Shaping a nanobody against a STAS domain-containing protein

Our target is a STAS domain-containing protein from Flavobacteriaceae, with this sequence: MTLEIRNDNNYFKLKGILNKRNLAFFKAEIDAVFETFNTITLNIEDLVGIDRHGVKAISELQNQALANNKRLSVIGLGNNKVYSSFKAAEKVA

We start from this nanobody, numbered sequentially and not by an antibody scheme: DVQLQASGGGSVQAGGSLRLSCVASQNIVSTYVMGWYRQVPGSQRERVALIYGDETNYAGSVEGRFTISRDNAKNSIYLQMNNLKPEDSAVYYCRATGDRAYWGQGTQVTVSS

Structure prediction before any mutation:
Amino acid sequence: MTLEIRNDNNYFKLKGILNKRNLAFFKAEIDAVFETFNTITLNIEDLVGIDRHGVKAISELQNQALANNKRLSVIGLGNNKVYSSFKAAEKVA
Amino acid sequence: DVQLQASGGGSVQAGGSLRLSCVASQNIVSTYVMGWYRQVPGSQRERVALIYGDETNYAGSVEGRFTISRDNAKNSIYLQMNNLKPEDSAVYYCRATGDRAYWGQGTQVTVSS
Repeated sequence: MTLEIRNDNNYFKLKGILNKRNLAFFKAEIDAVFETFNTITLNIEDLVGIDRHGVKAISELQNQALANNKRLSVIGLGNNKVYSSFKAAEKVA
Repeated sequence: DVQLQASGGGSVQAGGSLRLSCVASQNIVSTYVMGWYRQVPGSQRERVALIYGDETNYAGSVEGRFTISRDNAKNSIYLQMNNLKPEDSAVYYCRATGDRAYWGQGTQVTVSS
């Protein structure tokens, strides 16, 4: 299963799996949109999986955005499998 | 320091094909995320296709019709566009993303019905 990125302006919706193999595409697209917008909303409700590399990538992008006076906001954490991965990453980090 | 030159645009009837090329001035196509974006007037640029390592990524609207490819020896990427539709009409831009991001000049694609 691959990563599908849908975006309209500064709203992103991810489908499929975000992992080490495809996170570069995700980062490149976020970078491209931050050239025009100062805020991005990232909806992950339709992700069926995310590994620790994907969670770390989102956290790093949020920190990088904040350092540049920008903001990456994540919504759709009601997905039980994805939510557990984020909670595990928060406790370790 | 890095320049990207896109070419291959033109006018074509619906159902037709075009092939876009993007040449980088430096040896970066093997190490950067390379890609094609497109823009219609009044809208933001939208992702069409990306290539990185052995992986590709396509927008849903072009999947199955467009193919991105890379020639490392020529420092180039390509976009083969088949079964073109009027909604594919746009200015197409190549982009390279690594430690920095670079954009090429646009090439116009016009698809008439």

Every structure and binding effect here is predicted by computation, and none is measured in a laboratory.

We begin by giving the binder methionine in place of Asn57 and serine in place of Arg100. In the prediction, the pair appears beneficial to binding. Asn57, in CDR2, hydrogen bonds to the backbone of target Leu3 and rests against target Phe25. Methionine gives up that bond but lies against Leu3, Ile5 and Phe25, a hydrophobic patch that plausibly suits it better. Position 100, in CDR3, makes no lasting contact before or after. We keep both replacements, and this becomes the template, the best design so far, on which we build.

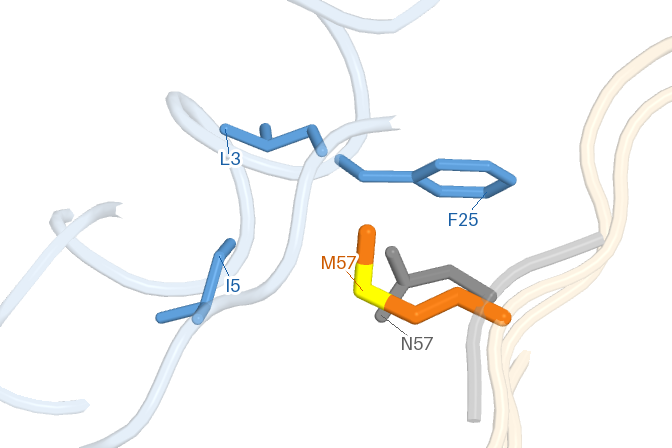
Methionine (orange) in place of Asn57 (gray), with target Leu3, Ile5 and Phe25 (blue). Only one of the repeated predictions is pictured each time, with dashes for its possible hydrogen bonds; the text follows the consensus of the predictions, so the two can differ.

Next come histidine in place of Tyr52 and threonine in place of Arg95. This variant, set against the template, is a weaker predicted binder. In CDR2, histidine keeps the tyrosine's contact with target Phe25 but loses Ala24. In CDR3, Arg95 forms salt bridges to target Asp31 and Glu35, bonds to the Ala28 backbone and touches Ala32, while the short threonine does none of this. Either loss could matter, and we keep the template.

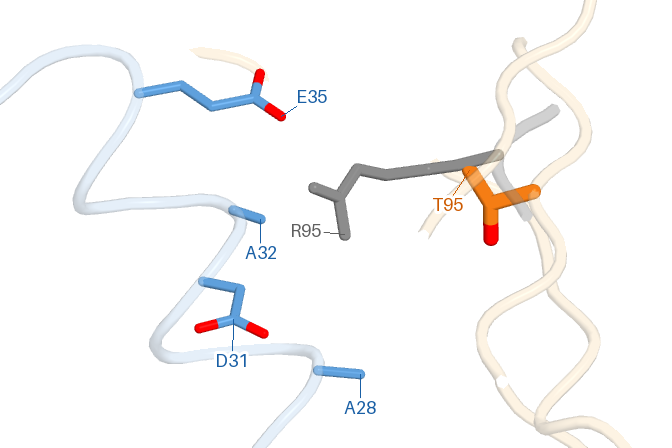
Threonine in place of Arg95, with target Ala28, Asp31, Ala32 and Glu35.

Now take tyrosine in place of Arg95 and leucine in place of Ala101. Engineered into the template, these CDR3 replacements greatly tighten predicted binding. The salt bridges go, but tyrosine lies against Ala28 and Ala32 of the target helix and hydrogen bonds to the backbone of both. Those small alanines probably leave room for a ring. Leucine meanwhile leans on target Asp31 and Glu35, which Ala101 only grazes. We cannot divide the credit, and both enter the template.

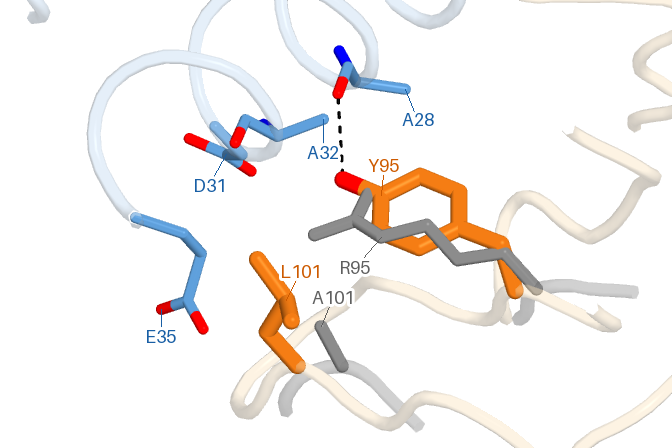
Tyrosine in place of Arg95 and leucine in place of Ala101, with target Ala28, Asp31, Ala32 and Glu35.

According to the prediction, arginine in place of Ile51 with asparagine in place of Thr97 makes the binder no better or worse at holding the target. Position 51, in CDR2, only brushes target Phe25 either way. In CDR3, asparagine does what threonine does, touching target Ala28 and hydrogen bonding to Asp31. One small polar residue seems to stand in for another, and the template stays.

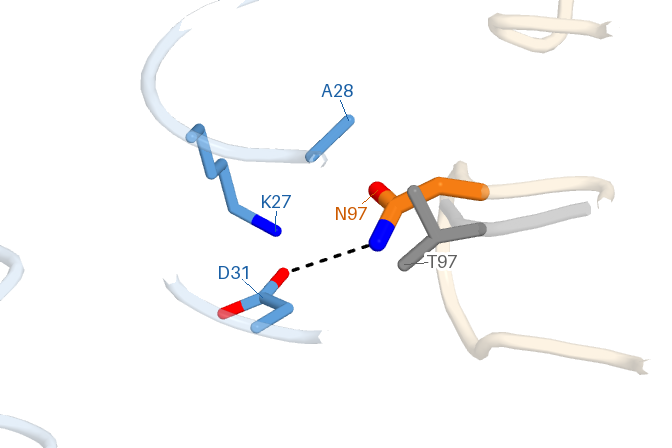
Asparagine in place of Thr97, with target Lys27, Ala28 and Asp31.

Isoleucine in place of Val33, together with tyrosine in place of Glu55, appears highly detrimental to computed binding. In CDR1, isoleucine meets the same target residues as valine: Ala24, Phe25 and Ala28. In CDR2, tyrosine still touches Phe25 but cannot make the glutamate's salt bridge to target Arg21. That lost charge pair is a likely cost, though the extra bulk at 33 may also hurt. We keep neither.

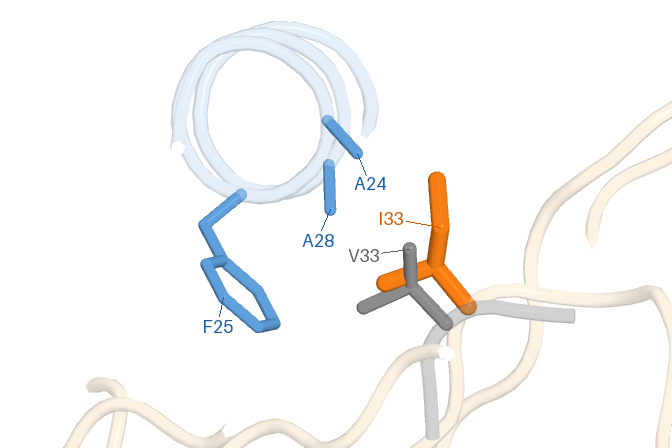
Isoleucine in place of Val33, with target Ala24, Phe25 and Ala28.

The variant with tryptophan in place of Glu55 and valine in place of Thr56, set against the template, is a far weaker predicted binder. Glu55 pairs with target Arg21 and touches Phe25, which its CDR2 neighbor Thr56 hardly reaches. Trading the charge for a bulky ring may be the trouble, but this variant cannot be placed reliably on the target, so we have no new contacts to read. The template stands.

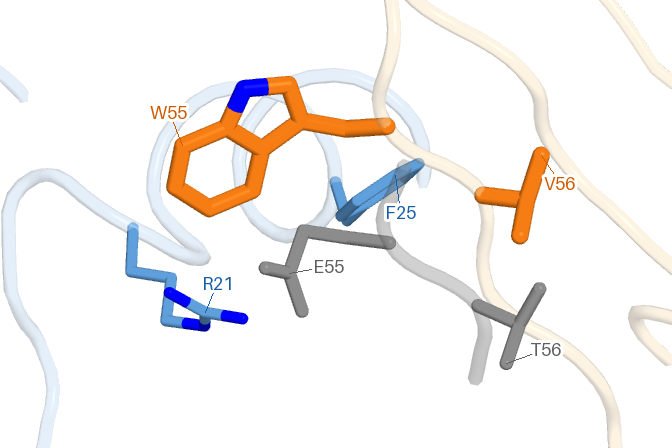
Tryptophan in place of Glu55 and valine in place of Thr56, with target Arg21 and Phe25.

Engineered into the template, tyrosine in place of Leu50 and arginine in place of Thr97 loosen modelled binding. Leu50, in CDR2, touches target Phe25 alone, while tyrosine adds Ala28 and Glu29, with a bond to the Glu29 backbone. Arginine turns the hydrogen bond with target Asp31 into a salt bridge and reaches Lys27. Added contacts, then, need not help. Binder Tyr95 loses its bond to target Ala32, so perhaps the larger residues disturb the fit. We set both aside.

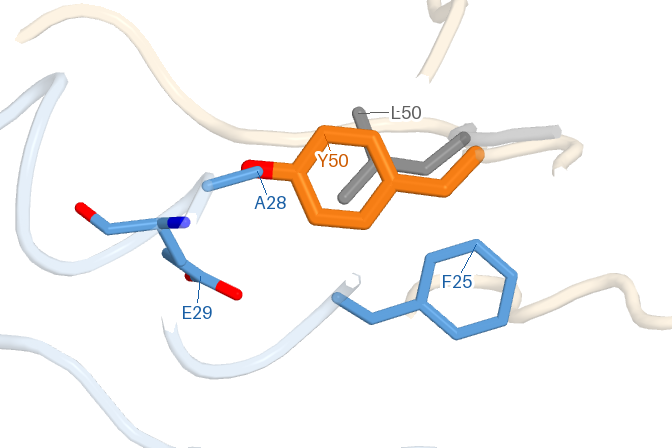
Tyrosine in place of Leu50, with target Phe25, Ala28 and Glu29.

According to the prediction, aspartate in place of Glu55 with arginine in place of Tyr95 makes the binder much worse at holding the target. Aspartate, though shorter, keeps the salt bridge to target Arg21 and the contact with Phe25. Arginine now pairs with target Glu29, and the tyrosine's hold on Ala28 and Ala32 is gone. That points toward position 95 without clearing the aspartate. Neither goes forward.

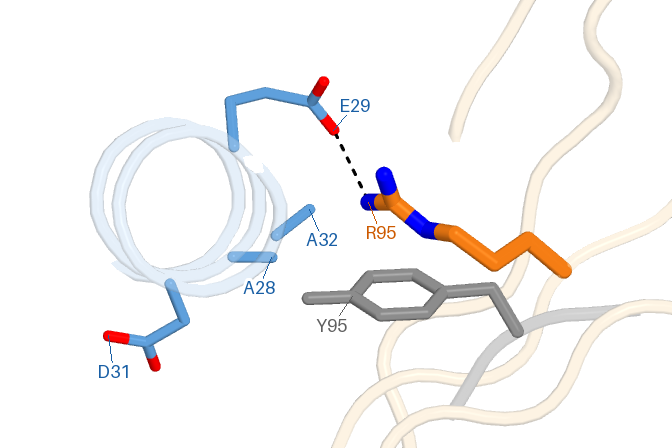
Arginine in place of Tyr95, with target Ala28, Glu29, Asp31 and Ala32.

Methionine in place of both Leu50 and Tyr52 appears strongly detrimental to predicted binding. Met50 extends from target Phe25 to Ala28 and Glu29, and Met52 keeps the tyrosine's partners, Ala24 and Phe25. Elsewhere, the binder's framework residues Tyr37 and Trp103 come away from target Ala32, and binder Thr97 loses its bond to target Asp31. Two flexible chains may seat the helix less well than a branched residue and a ring. We stay with the template.

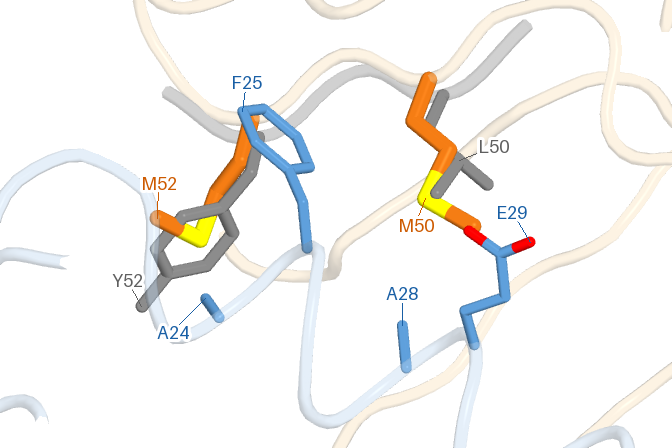
Methionine in place of Leu50 and Tyr52, with target Ala24, Phe25, Ala28 and Glu29.

Consider phenylalanine in place of Tyr52 and tryptophan in place of Tyr95. Set against the template, this variant is expected to be a much weaker binder. The rings keep their target partners, Ala24 and Phe25 for position 52, Ala28 and Ala32 for position 95. But both hydroxyls are gone, and tryptophan makes neither backbone hydrogen bond. An aromatic ring alone seems insufficient at one or both positions, so the tyrosines stay.

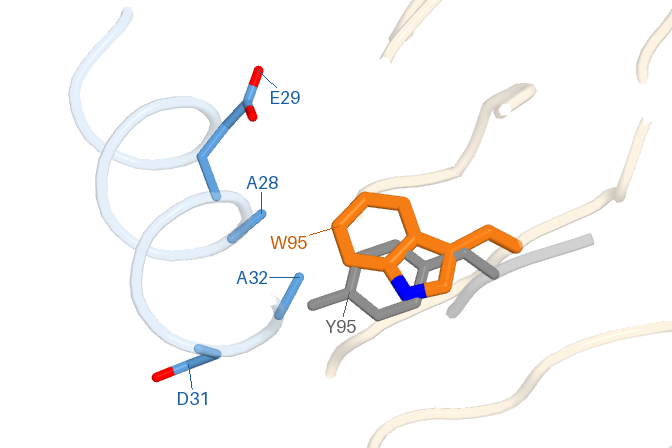
Tryptophan in place of Tyr95, with target Ala28, Glu29, Asp31 and Ala32.

Engineered into the template, leucine in place of Glu55 and arginine in place of Tyr95 sharply loosen predicted binding. Leucine touches target Arg21 and Phe25 but has no charge for a salt bridge. Arginine again trades the tyrosine's contacts for a pairing with target Glu29, and the binder's framework Gln44 loses its bonds to target Asn7 and Asn9. Both replacements may contribute, and we drop them.

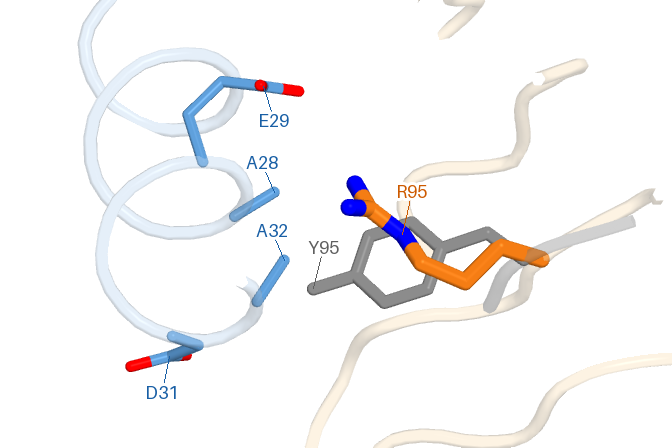
Arginine in place of Tyr95, shown with target Ala28, Glu29, Asp31 and Ala32.

What about asparagine in place of Met57 with arginine in place of Tyr95, restoring two starting residues? According to the prediction, they make the binder far worse at holding the target. Asparagine regains its bond to the target Leu3 backbone but leaves Ile5, and arginine abandons target Ala28 and Ala32 for Glu29. Binder Leu101 is still present, so it apparently cannot sustain the earlier gains without these two partners. The template is unchanged.

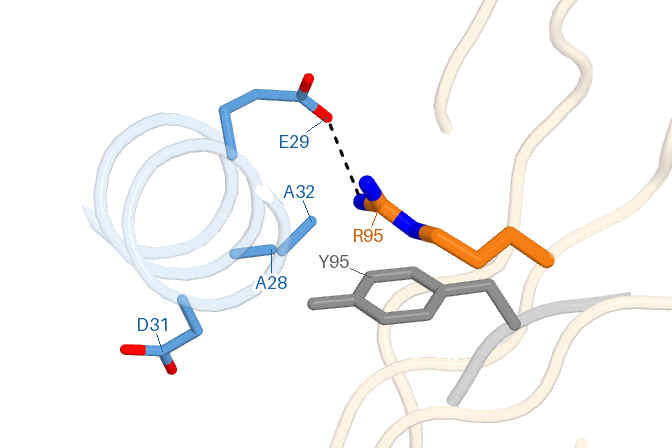
Arginine in place of Tyr95, beside target Ala28, Glu29, Asp31 and Ala32.

Lysine in place of Gly98 with asparagine in place of Leu101, both in CDR3, appears inconsequential for modelled binding. Glycine has no stable contact, and lysine merely skims target Lys27. Asparagine keeps the leucine's contacts and adds hydrogen bonds to target Glu35 and the Asp31 backbone, while binder Tyr95 and Thr97 each lose a bond. Gains and losses may cancel, and we retain the template.

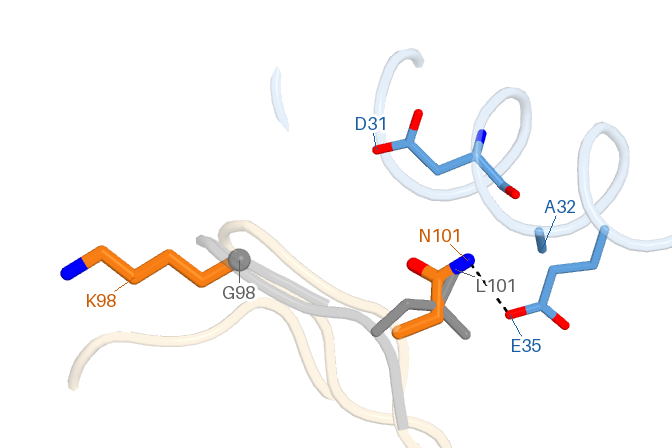
Asparagine in place of Leu101 and lysine in place of Gly98, with target Asp31, Ala32 and Glu35.

The variant with asparagine in place of Met57 and arginine in place of Leu101, set against the template, is a far weaker binder in the prediction. Asparagine loses target Ile5 and touches only Phe25. Arginine stays against target Asp31 and forms a salt bridge with Glu35, while binder Gln44 loses two hydrogen bonds. The smaller hydrophobic contact at 57 is a reasonable suspect, though arginine may share the blame. We keep neither.

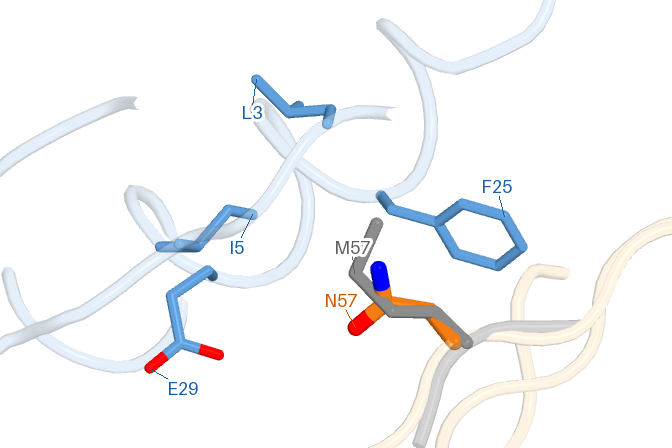
Asparagine in place of Met57, with target Leu3, Ile5, Phe25 and Glu29.

Engineered into the template, leucine in place of Met57 and glutamate in place of Gly98 roughly preserve predicted binding. Glutamate adds only a glancing touch on target Lys27. Leucine keeps target Phe25 and loses Ile5, just as asparagine does. So the Ile5 contact seems dispensable, and what counts may be a hydrophobic side chain beside Phe25. The template stays as it is.

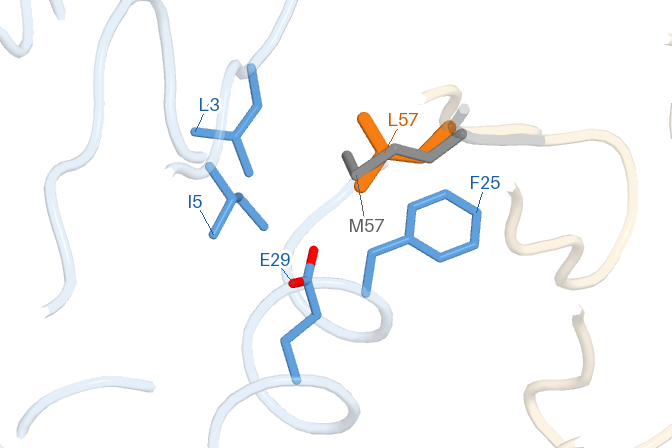
Leucine in place of Met57, with target Leu3, Ile5, Phe25 and Glu29.

According to the prediction, phenylalanine in place of Val33 with glutamine in place of Ile51 makes the binder much worse at holding the target. No trustworthy bound structure emerges, so we reason from the template. Val33 nestles against target Ala24, Phe25 and Ala28, where a ring may not fit. Ile51 scarcely meets the target, but a polar residue there could unsettle CDR2. Neither is adopted.

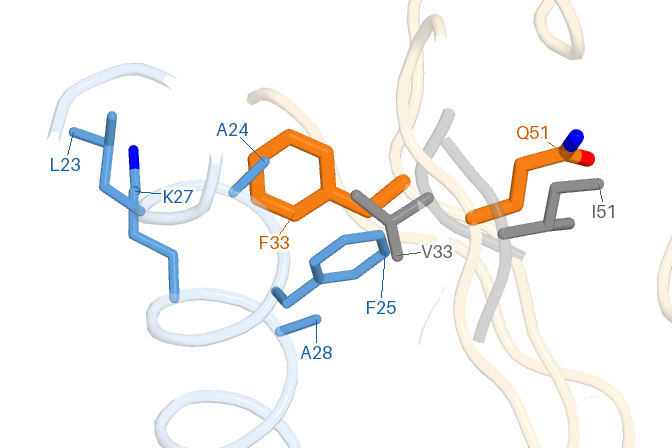
Phenylalanine in place of Val33 and glutamine in place of Ile51, with target Ala24, Phe25, Ala28 and their neighbors.

Methionine in place of Val33 with leucine in place of Ile51 appears severely detrimental to predicted binding. Again the bound arrangement is too uncertain to supply contacts. Leucine is a mild change where even arginine seems tolerated, so suspicion falls on methionine, which may be too long for valine's place against the target helix. The template remains.

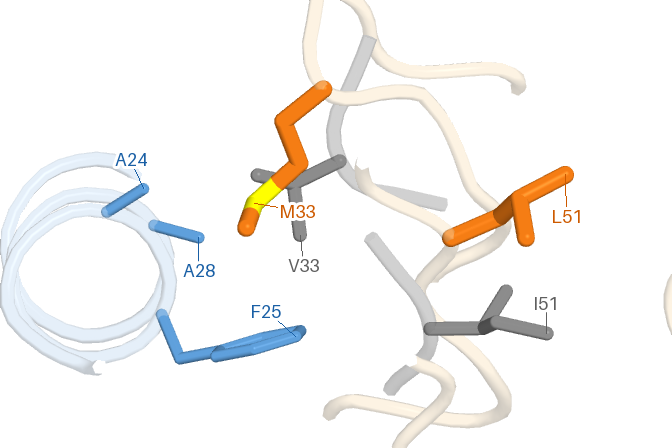
Methionine in place of Val33 and leucine in place of Ile51, with target Ala24, Phe25 and Ala28.

Our best design overall therefore carries Met57, Tyr95, Ser100 and Leu101. It is predicted to bind far better than the starting nanobody, with a confidently modelled interface. Here is its sequence: DVQLQASGGGSVQAGGSLRLSCVASQNIVSTYVMGWYRQVPGSQRERVALIYGDETMYAGSVEGRFTISRDNAKNSIYLQMNNLKPEDSAVYYCYATGDSLYWGQGTQVTVSS

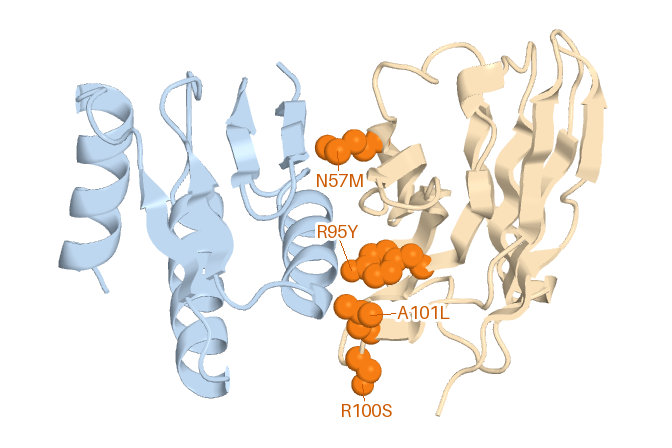
The final complex, with the target pale blue, the binder pale orange and side chains that differ from the start as orange spheres.

So what does this target want? The predictions favor a binder that surrounds target Phe25 and follows its helix along Ala24, Ala28 and Ala32. On the binder, that means a compact valine at 33, leucine at 50, tyrosine at 52 and a hydrophobic methionine or leucine at 57. At 95 they favor tyrosine, which both covers the alanines and bonds to their backbone. Polar contacts complete the interface: binder Glu55 pairs with target Arg21, while the binder's framework residues Arg47 and Gln44, never varied here, engage target Glu29 and Asn7 respectively.

There seems to be more freedom in the rest of CDR3, with threonine or asparagine at 97, either charge at 98, and leucine or asparagine at 101. Because the replacements all come in pairs, each preference is an inference. With that caution, the predictions favor designs that avoid enlarging Val33, replacing Glu55, exchanging Tyr52 or Tyr95, or adding long side chains merely to collect more contacts and salt bridges.